User: The target is a bacterial carrier domain-containing protein, and the site is a stretch of loops with neighbouring helices.

Target sequence: MTNEEITGKVQEIFRDVFQAPELVINPEMTANDVDKWDSLTHLTMIARVEEAFGFRFKLKEMVKMKNVGDMLIIINEKVNA

Starting antibody Fv: VH: QVQLQESGPGLVKPSETLSLTCTVSGFSISNYNLHWVRQAPGKGLEWLGVIYLEGLTFYNTPFTSRLTISVDTSKNQFSLKLSSVTAADTAVYYCARRDDNGEEHWGQGTLVTVSS VL: EIVLTQSPDFQSVTPKEKVTITCRASQSVSKALHWYQQKPDQSPKLLIKHISELVSGIPSRFSGSGSGTDFTLTINSLEAEDAATYYCQQSLSSPLTFGQGTKLEIK

Here is the predicted structure of the unmutated complex.
């Protein structure tokens, strides 16, 4: 699975969960950038990503995830291992 | 001290490839989002793209076919290549690091002129 | 792509006066709206991040406000050193985009 395919799937999840239908994600993006991104929607988004890609984030990965760039890298590693 | 510095040829012929390097010090490039921004003389700022880690790249739409941003972690450098240049690509080119905490570090900029 | 339109393009102002610069986005940028200052022959300098968060080392006469699509940079009691071009910039959606700039001159 390419980075472009991963990005597209994550972007659709973000658009739905954060109610931002025209959002185009970028690797700097954090919760500070997005109005509807709070602790509850964060957990919803994580669950949607886990379901879409067929893996679970480890606790250490979730704690160290600083931005969307980190999320995309972790997904790539999990799905292409 | 965090520093970034652009380097490369100041003059590039039309149709050739513009190639710039940003040399960084005071931090490891593998930990940050690294950007290229340009400014045509007398004009505003134009974002070109970003690289995160060694291969996650996002480019501004008009540049997707001509622009490559890459890193060399062993030299603590990241680079810009823009192919098939025209006079419209004449600009000051900046490299920049953007932090989560609002600290930003920009290079001084380097002028590249596209002319015969 | 999100277009940022600043107003005015140019303003000549007297020292000690209050200056406002507006930025309008073509769609919501949520909280991801930032302000930069650029003096002649210098790289851009971040003044305000996320609408209203003043960057460390920036004078308190600078402030930002707004939400969604309409944003304002305010300079209370303008100083001569504030003569520069000011840009808004959004980081919500790729591609990242800047406003066209507002040039301030001192009268």
């Amino acid at each position: 699975m390419t980075n472009e395919e991963i990005t597209g799937k994550v972007q659709e999840i973000f658009r739905d969960v954060f109610q931002a239908p025209e959002l185009v994600i970028n690797p700097e993006m954090t919760a500070n950038d997005v109005d509807k991104w709070d602790s509850l929607t964060h957990l919803t988004m994580i669950a949607r990503v886990e379901e879409a890609f067929g893996f679970r984030f480890k606790l250490k990965e979730m704690v160290k995830m600083k931005n969307v760039g980190d999320m995309l890298i972790i997904i790539n590693e999990k799905v292409n291992a | 001290q965090v520093q970034l510095q652009e380097s490369g040829p100041g003059l590039v012929k039309p149709s050739e490839t513009l190639s710039l390097t940003c040399t960084v010090s005071g931090f490891s490039i593998s930990n940050y989002n690294l950007h290229w921004v340009r400014q045509a003389p007398g004009k505003g700022l134009e974002w070109l793209g970003v690289i995160y880690l060694e291969g996650l790249t996002f480019y501004n739409t008009p540049f997707t076919s001509r622009l490559t941003i890459s890193v060399d972690t062993s030299k603590n450098q990241f680079s810009l290549k823009l192919s098939s240049v025209t006079a419209a690509d004449t600009a000051v080119y900046y490299c920049a690091r953007r932090d989560d905490n609002g600290e930003e570090h920009w290079g001084q900029g380097t002028l590249v002129t596209v002319s015969s | 792509e999100i277009v940022l339109t600043q107003s005015p393009d140019f303003q000549s102002v007297t020292p000690k006066e209050k200056v406002t610069i507006t930025c309008r986005a073509s769609q919501s940028v949520s909280k991801a709206l930032h302000w930069y200052q650029q003096k002649p022959d210098q790289s851009p300098k971040l003044l305000i991040k996320h609408i209203s968060e003043l960057v460390s080392g920036i004078p308190s006469r600078f402030s930002g406000s707004g939400s969604g699509t309409d944003f304002t940079l305010t300079i209370n009691s303008l100083e001569a050193e504030d003569a520069a071009t000011y840009y808004c910039q959004q980081s919500l959606s790729s591609p990242l985009t800047f406003g066209q700039g507002t040039k301030l001159e001192i009268k």

What does the site offer?

Model: Acidic residues, including Glu28, Asp33, Asp35 and Asp70, lie among nonpolar ones such as Leu23, Pro27, Val34 and Ile73. All structures and binding effects here come from computational prediction, not measurement. Numbering is sequential along each chain. Binder residues are marked HC (heavy chain) or LC (light chain); unmarked residues are the target's.

User: In CDR-L3, LC Ser91 and LC Ser94 hydrogen-bond through their backbones to Asn26 and Val24, respectively. What does LC Ser91Val/Ser94Lys do?

Model: Predicted binding is greatly reduced. No reliable pose emerges, so contacts cannot explain the loss, and neither substitution can be singled out.

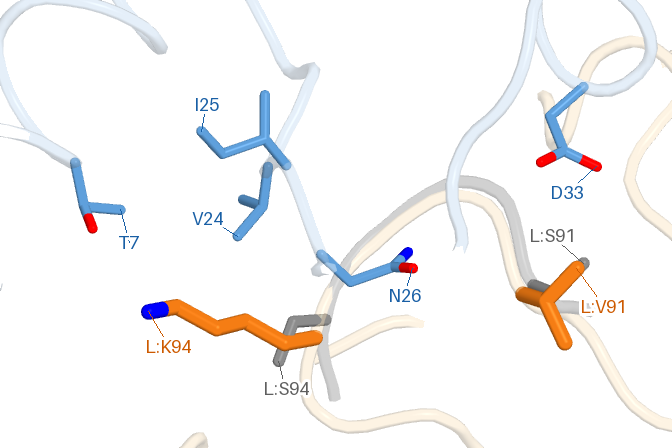
LC Ser91Val/Ser94Lys near Val24 and Asn26, with old side chains gray, new ones orange and target residues blue. In every panel, a dashed line is a polar contact in that particular model; the text goes by what most predictions agree on, which may be fewer bonds.

User: LC Leu92 touches Leu23 and Asp33, and its backbone bonds to Asn26. What about LC Leu92Phe?

Model: The modelled interaction gets stronger, and this becomes the working design. The ring lies against Leu23 and Val34, probably covering that nonpolar patch more fully.

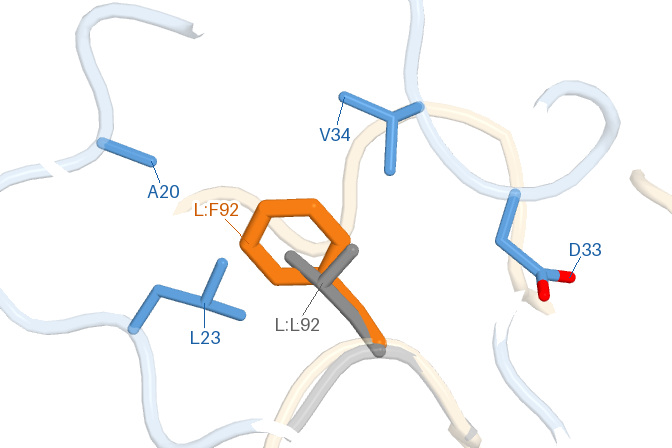
LC Leu92Phe beside Leu23, Asp33 and Val34.

User: HC Leu53 in CDR-H2 touches Ile73, while LC Lys31 in CDR-L1 lines the loop from Asn32 to Asp35. How does HC Leu53Lys/LC Lys31Arg fare?

Model: Predicted binding is improved, and both substitutions carry forward. HC Lys53 still touches Ile73 and forms a salt bridge with Asp70, while LC Arg31 adds a hydrogen bond to Asn32's backbone. Either could account for the gain.

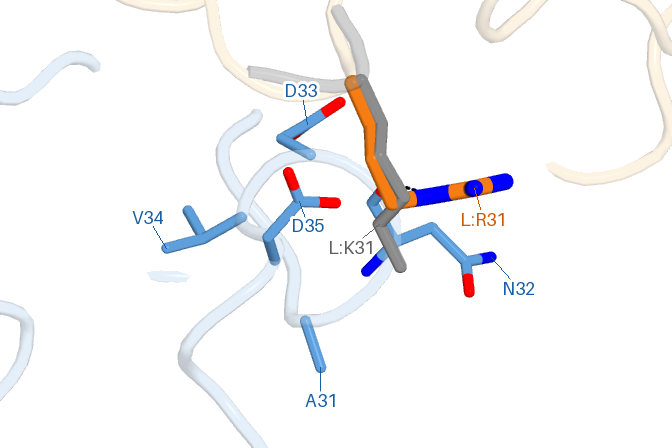
LC Lys31Arg beside Asn32, Asp33 and Asp35.

User: HC Tyr52 hydrogen-bonds to Asn67 and Asp70 and rests against Gly69 and Ile73. What happens with HC Tyr52Arg?

Model: It is predicted to destabilize the complex severely. Arginine pairs with Asp70 but loses Asn67 and Ile73, and HC Asn33 and HC His35 lose interactions with Glu28. A matching charge apparently cannot replace the ring's fit.

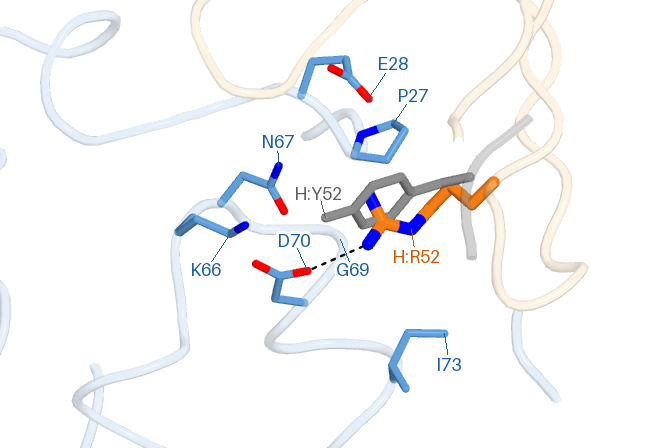
HC Tyr52Arg near Asn67, Gly69 and Asp70.

User: LC Ser93 hydrogen-bonds to Val24's backbone. What if it changes along with that tyrosine, in HC Tyr52His/LC Ser93Asp?

Model: The modelled interaction gets much weaker, and the binder cannot be placed with confidence. Histidine's shorter reach or aspartate's charge near an acidic surface might be responsible.

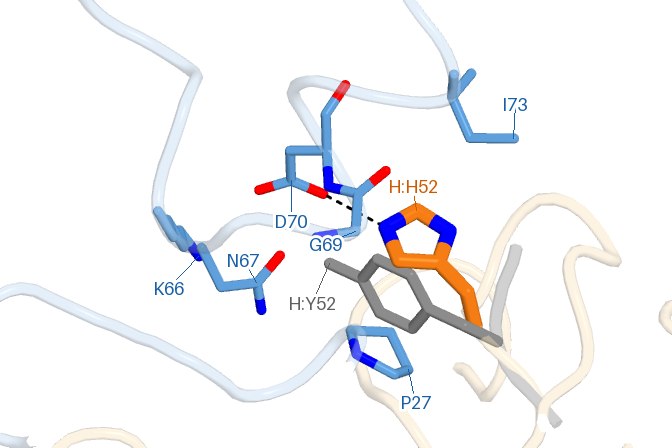
HC Tyr52His near Pro27, Asn67 and Asp70.

User: LC Arg31 bonds to the backbones of Asn32 and Asp33 and touches Asp35. And LC Arg31Tyr?

Model: Predicted binding is essentially unchanged, so arginine stays. Tyrosine lies along the same loop and keeps the backbone-to-backbone bond with Asp33, suggesting that positive charge is dispensable here.

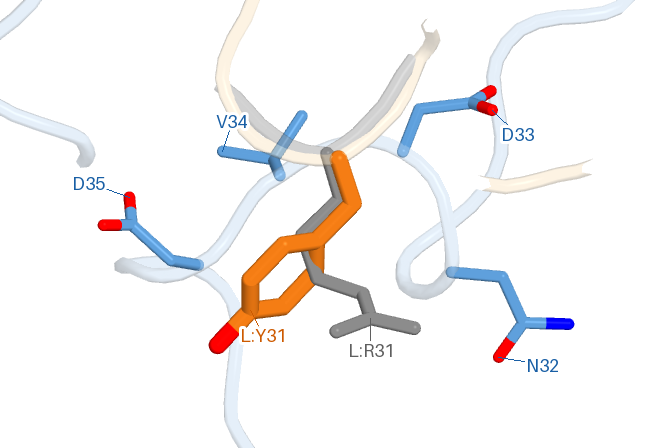
LC Arg31Tyr alongside Asn32 through Asp35.

User: HC Phe58 sits against Thr7 and Pro27. What does HC Phe58Leu do?

Model: Predicted binding is sharply reduced. Leucine touches Asn26 instead of either residue. Aromatic rings stack well on proline, which may be what this mutant lacks.

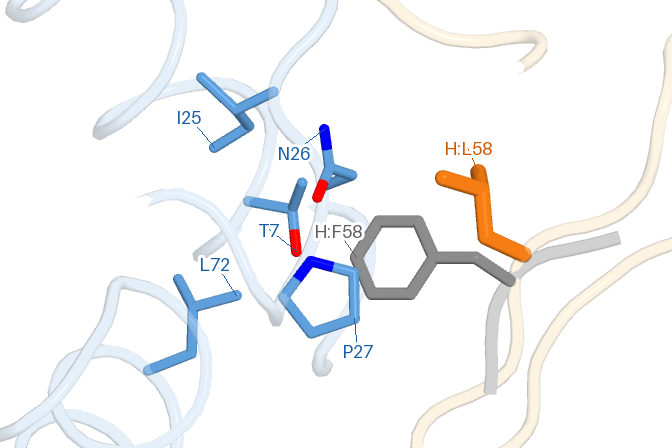
HC Phe58Leu near Thr7, Asn26 and Pro27.

User: Back at HC Tyr52, with its bonds to Asn67 and Asp70, what about HC Tyr52Gln?

Model: The modelled interaction weakens. Glutamine touches Pro27 and bonds to Gly69's backbone, but both original bonds disappear, as does the salt bridge from HC Arg98 to Glu28. Tyrosine's combination of ring and hydroxyl seems to suit this spot better.

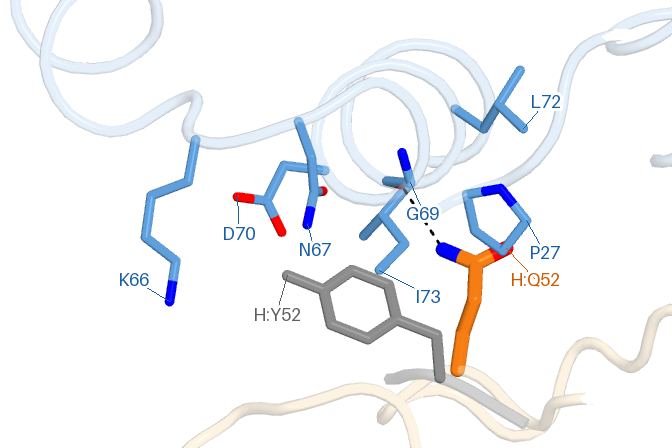
HC Tyr52Gln near Pro27, Gly69 and Asp70.

User: LC Ser91 contacts Asn26 through its backbone. How does LC Ser91Arg fare?

Model: It is predicted to stabilize the complex and joins the working design. The backbone bond survives, the new side chain forms a salt bridge with Glu28, and HC Asn33 gains a hydrogen bond to that glutamate. Fuller engagement of the carboxylate is the likely benefit.

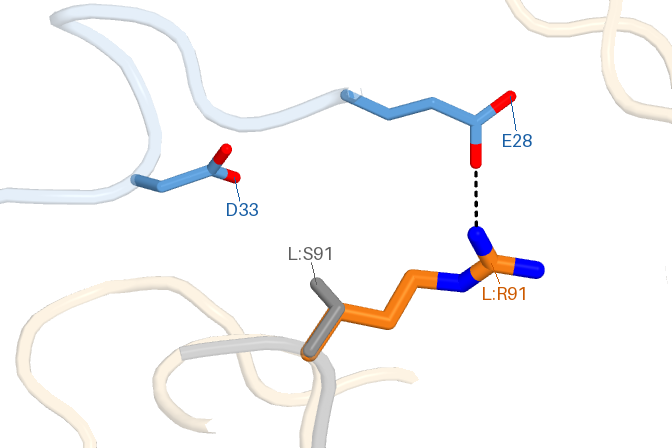
LC Ser91Arg near Glu28 and Asp33.

User: HC Phe58 now touches Pro27, and LC His50 in CDR-L2 hydrogen-bonds to Asn32 and Asp33. What about HC Phe58Tyr/LC His50Gln?

Model: Predicted binding is reduced. HC Tyr58 keeps Pro27 and adds a hydrogen bond to Thr7, while LC Gln50 keeps the bond to Asp33 but loses the one to Asn32. That loss, or the cost of accommodating the hydroxyl, could be the cause.

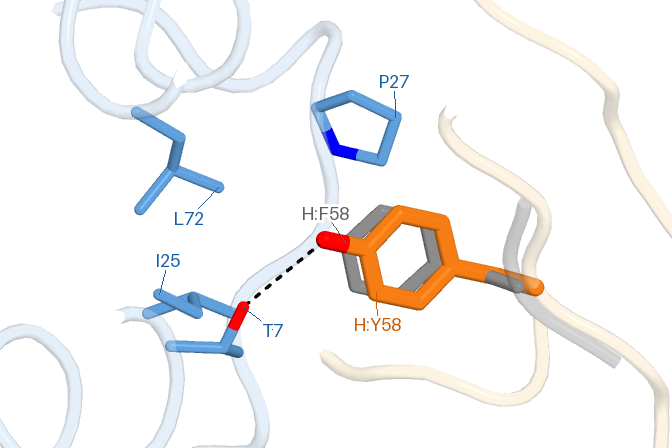
HC Phe58Tyr near Thr7 and Pro27.

User: And replacing that ring on Pro27 through HC Phe58Arg?

Model: This mutant's modelled interaction is far weaker. Arginine still reaches Pro27, but HC Leu56 loses Asn3, and HC Arg98 replaces LC Arg91 as Glu28's partner. A flexible, charged chain is presumably a poor stand-in for the flat, nonpolar ring.

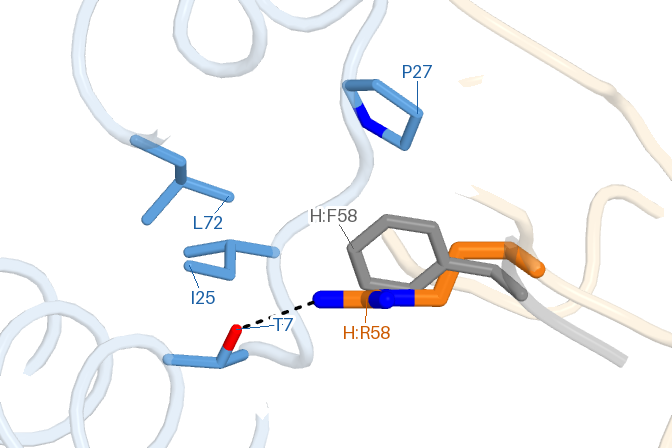
HC Phe58Arg near Pro27 and Leu72.

User: HC Val50 touches Pro27, and LC Ser94 lies against Val24, bonding backbone to backbone. What does HC Val50Thr/LC Ser94Arg do?

Model: It leaves predicted binding about level, and neither substitution is kept. HC Thr50 only grazes Pro27, while LC Arg94 retains Val24, reaches Asn26 and bonds to Ile25's backbone. Glu28 again switches from LC Arg91 to HC Arg98. Gains and losses may cancel, or each may matter little.

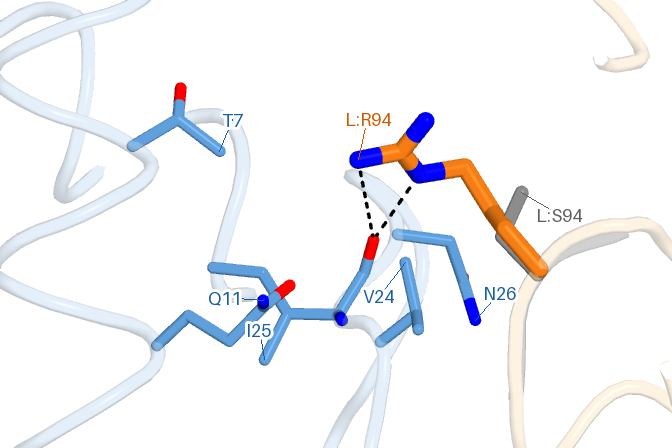
LC Ser94Arg beside Val24, Ile25 and Asn26.

User: LC Ser30 touches Val34 and bonds to Asp35's backbone, as LC Ser93 does to Val24's. What about LC Ser30Arg/Ser93Ile?

Model: The pair is predicted to destabilize the complex greatly, leaving no dependable pose to inspect. Larger residues may not fit so close to the target's backbone, and isoleucine lacks a hydroxyl, but their effects cannot be separated.

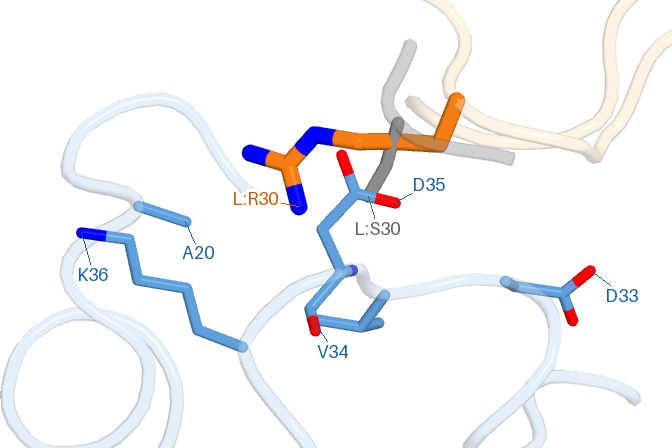
LC Ser30Arg near Val34 and Asp35.

User: LC Arg31 now bonds to the backbone from Ala31 through Val34 and forms a salt bridge with Asp35. What does the reversion LC Arg31Lys do?

Model: Predicted binding hardly moves, and the working design keeps arginine. Lysine retains the Ala31 and Asp33 bonds without the salt bridge. This suggests that HC Lys53 supplied the earlier paired gain, although the surrounding design has since changed.

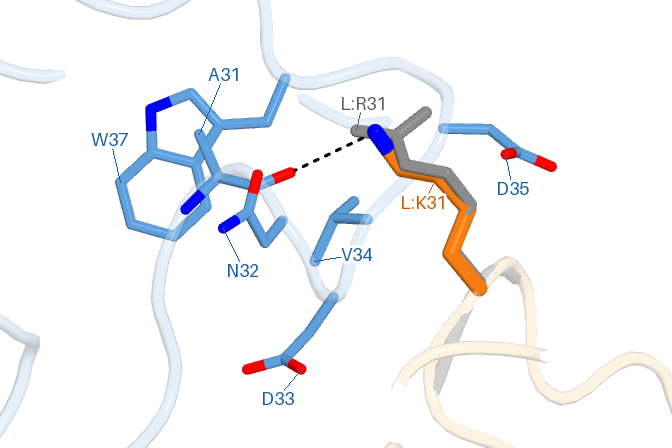
LC Arg31Lys beside the target's Ala31, Asp33 and Asp35.

User: HC Leu56 touches Asn3 and Leu72 on the helices. And HC Leu56Met?

Model: The modelled interaction is about as strong as before, so leucine remains. Methionine keeps Leu72 and trades Asn3 for Ile73, plausibly an even exchange between similar nonpolar side chains.

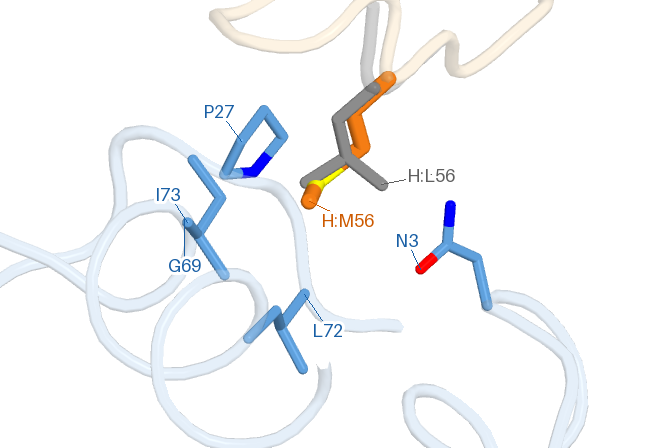
HC Leu56Met near Asn3, Leu72 and Ile73.

User: Which design comes out best overall?

Model: The one carrying HC Leu53Lys and LC Lys31Arg/Ser91Arg/Leu92Phe, whose predicted binding is greatly improved over the start.

Final sequence: VH: QVQLQESGPGLVKPSETLSLTCTVSGFSISNYNLHWVRQAPGKGLEWLGVIYKEGLTFYNTPFTSRLTISVDTSKNQFSLKLSSVTAADTAVYYCARRDDNGEEHWGQGTLVTVSS VL: EIVLTQSPDFQSVTPKEKVTITCRASQSVSRALHWYQQKPDQSPKLLIKHISELVSGIPSRFSGSGSGTDFTLTINSLEAEDAATYYCQQRFSSPLTFGQGTKLEIK

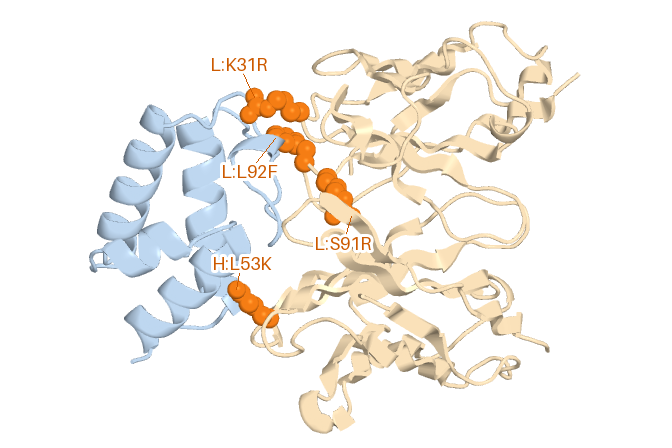
The final complex, with the target pale blue, the binder pale orange and side chains that differ from the start as orange spheres.

User: What does this target want from a binder?

Model: The predictions favor aromatic rings at its nonpolar patches: HC Tyr52 by Gly69 and Ile73, HC Phe58 on Pro27, and LC Phe92 on Leu23 and Val34. They also favor well-placed positive charges, with LC Arg91 at Glu28 and probably HC Lys53 at Asp70. LC position 31 accepts lysine, arginine or tyrosine, all keeping the backbone bond to Asp33, and HC position 56 accepts leucine or methionine.

They argue against trading the HC Tyr52 or HC Phe58 rings for smaller residues or for arginine, despite the acidic surface. Keeping the hydrogen-bonding LC Ser30, LC Ser93 and LC His50 also looks prudent, though that evidence comes only from paired substitutions.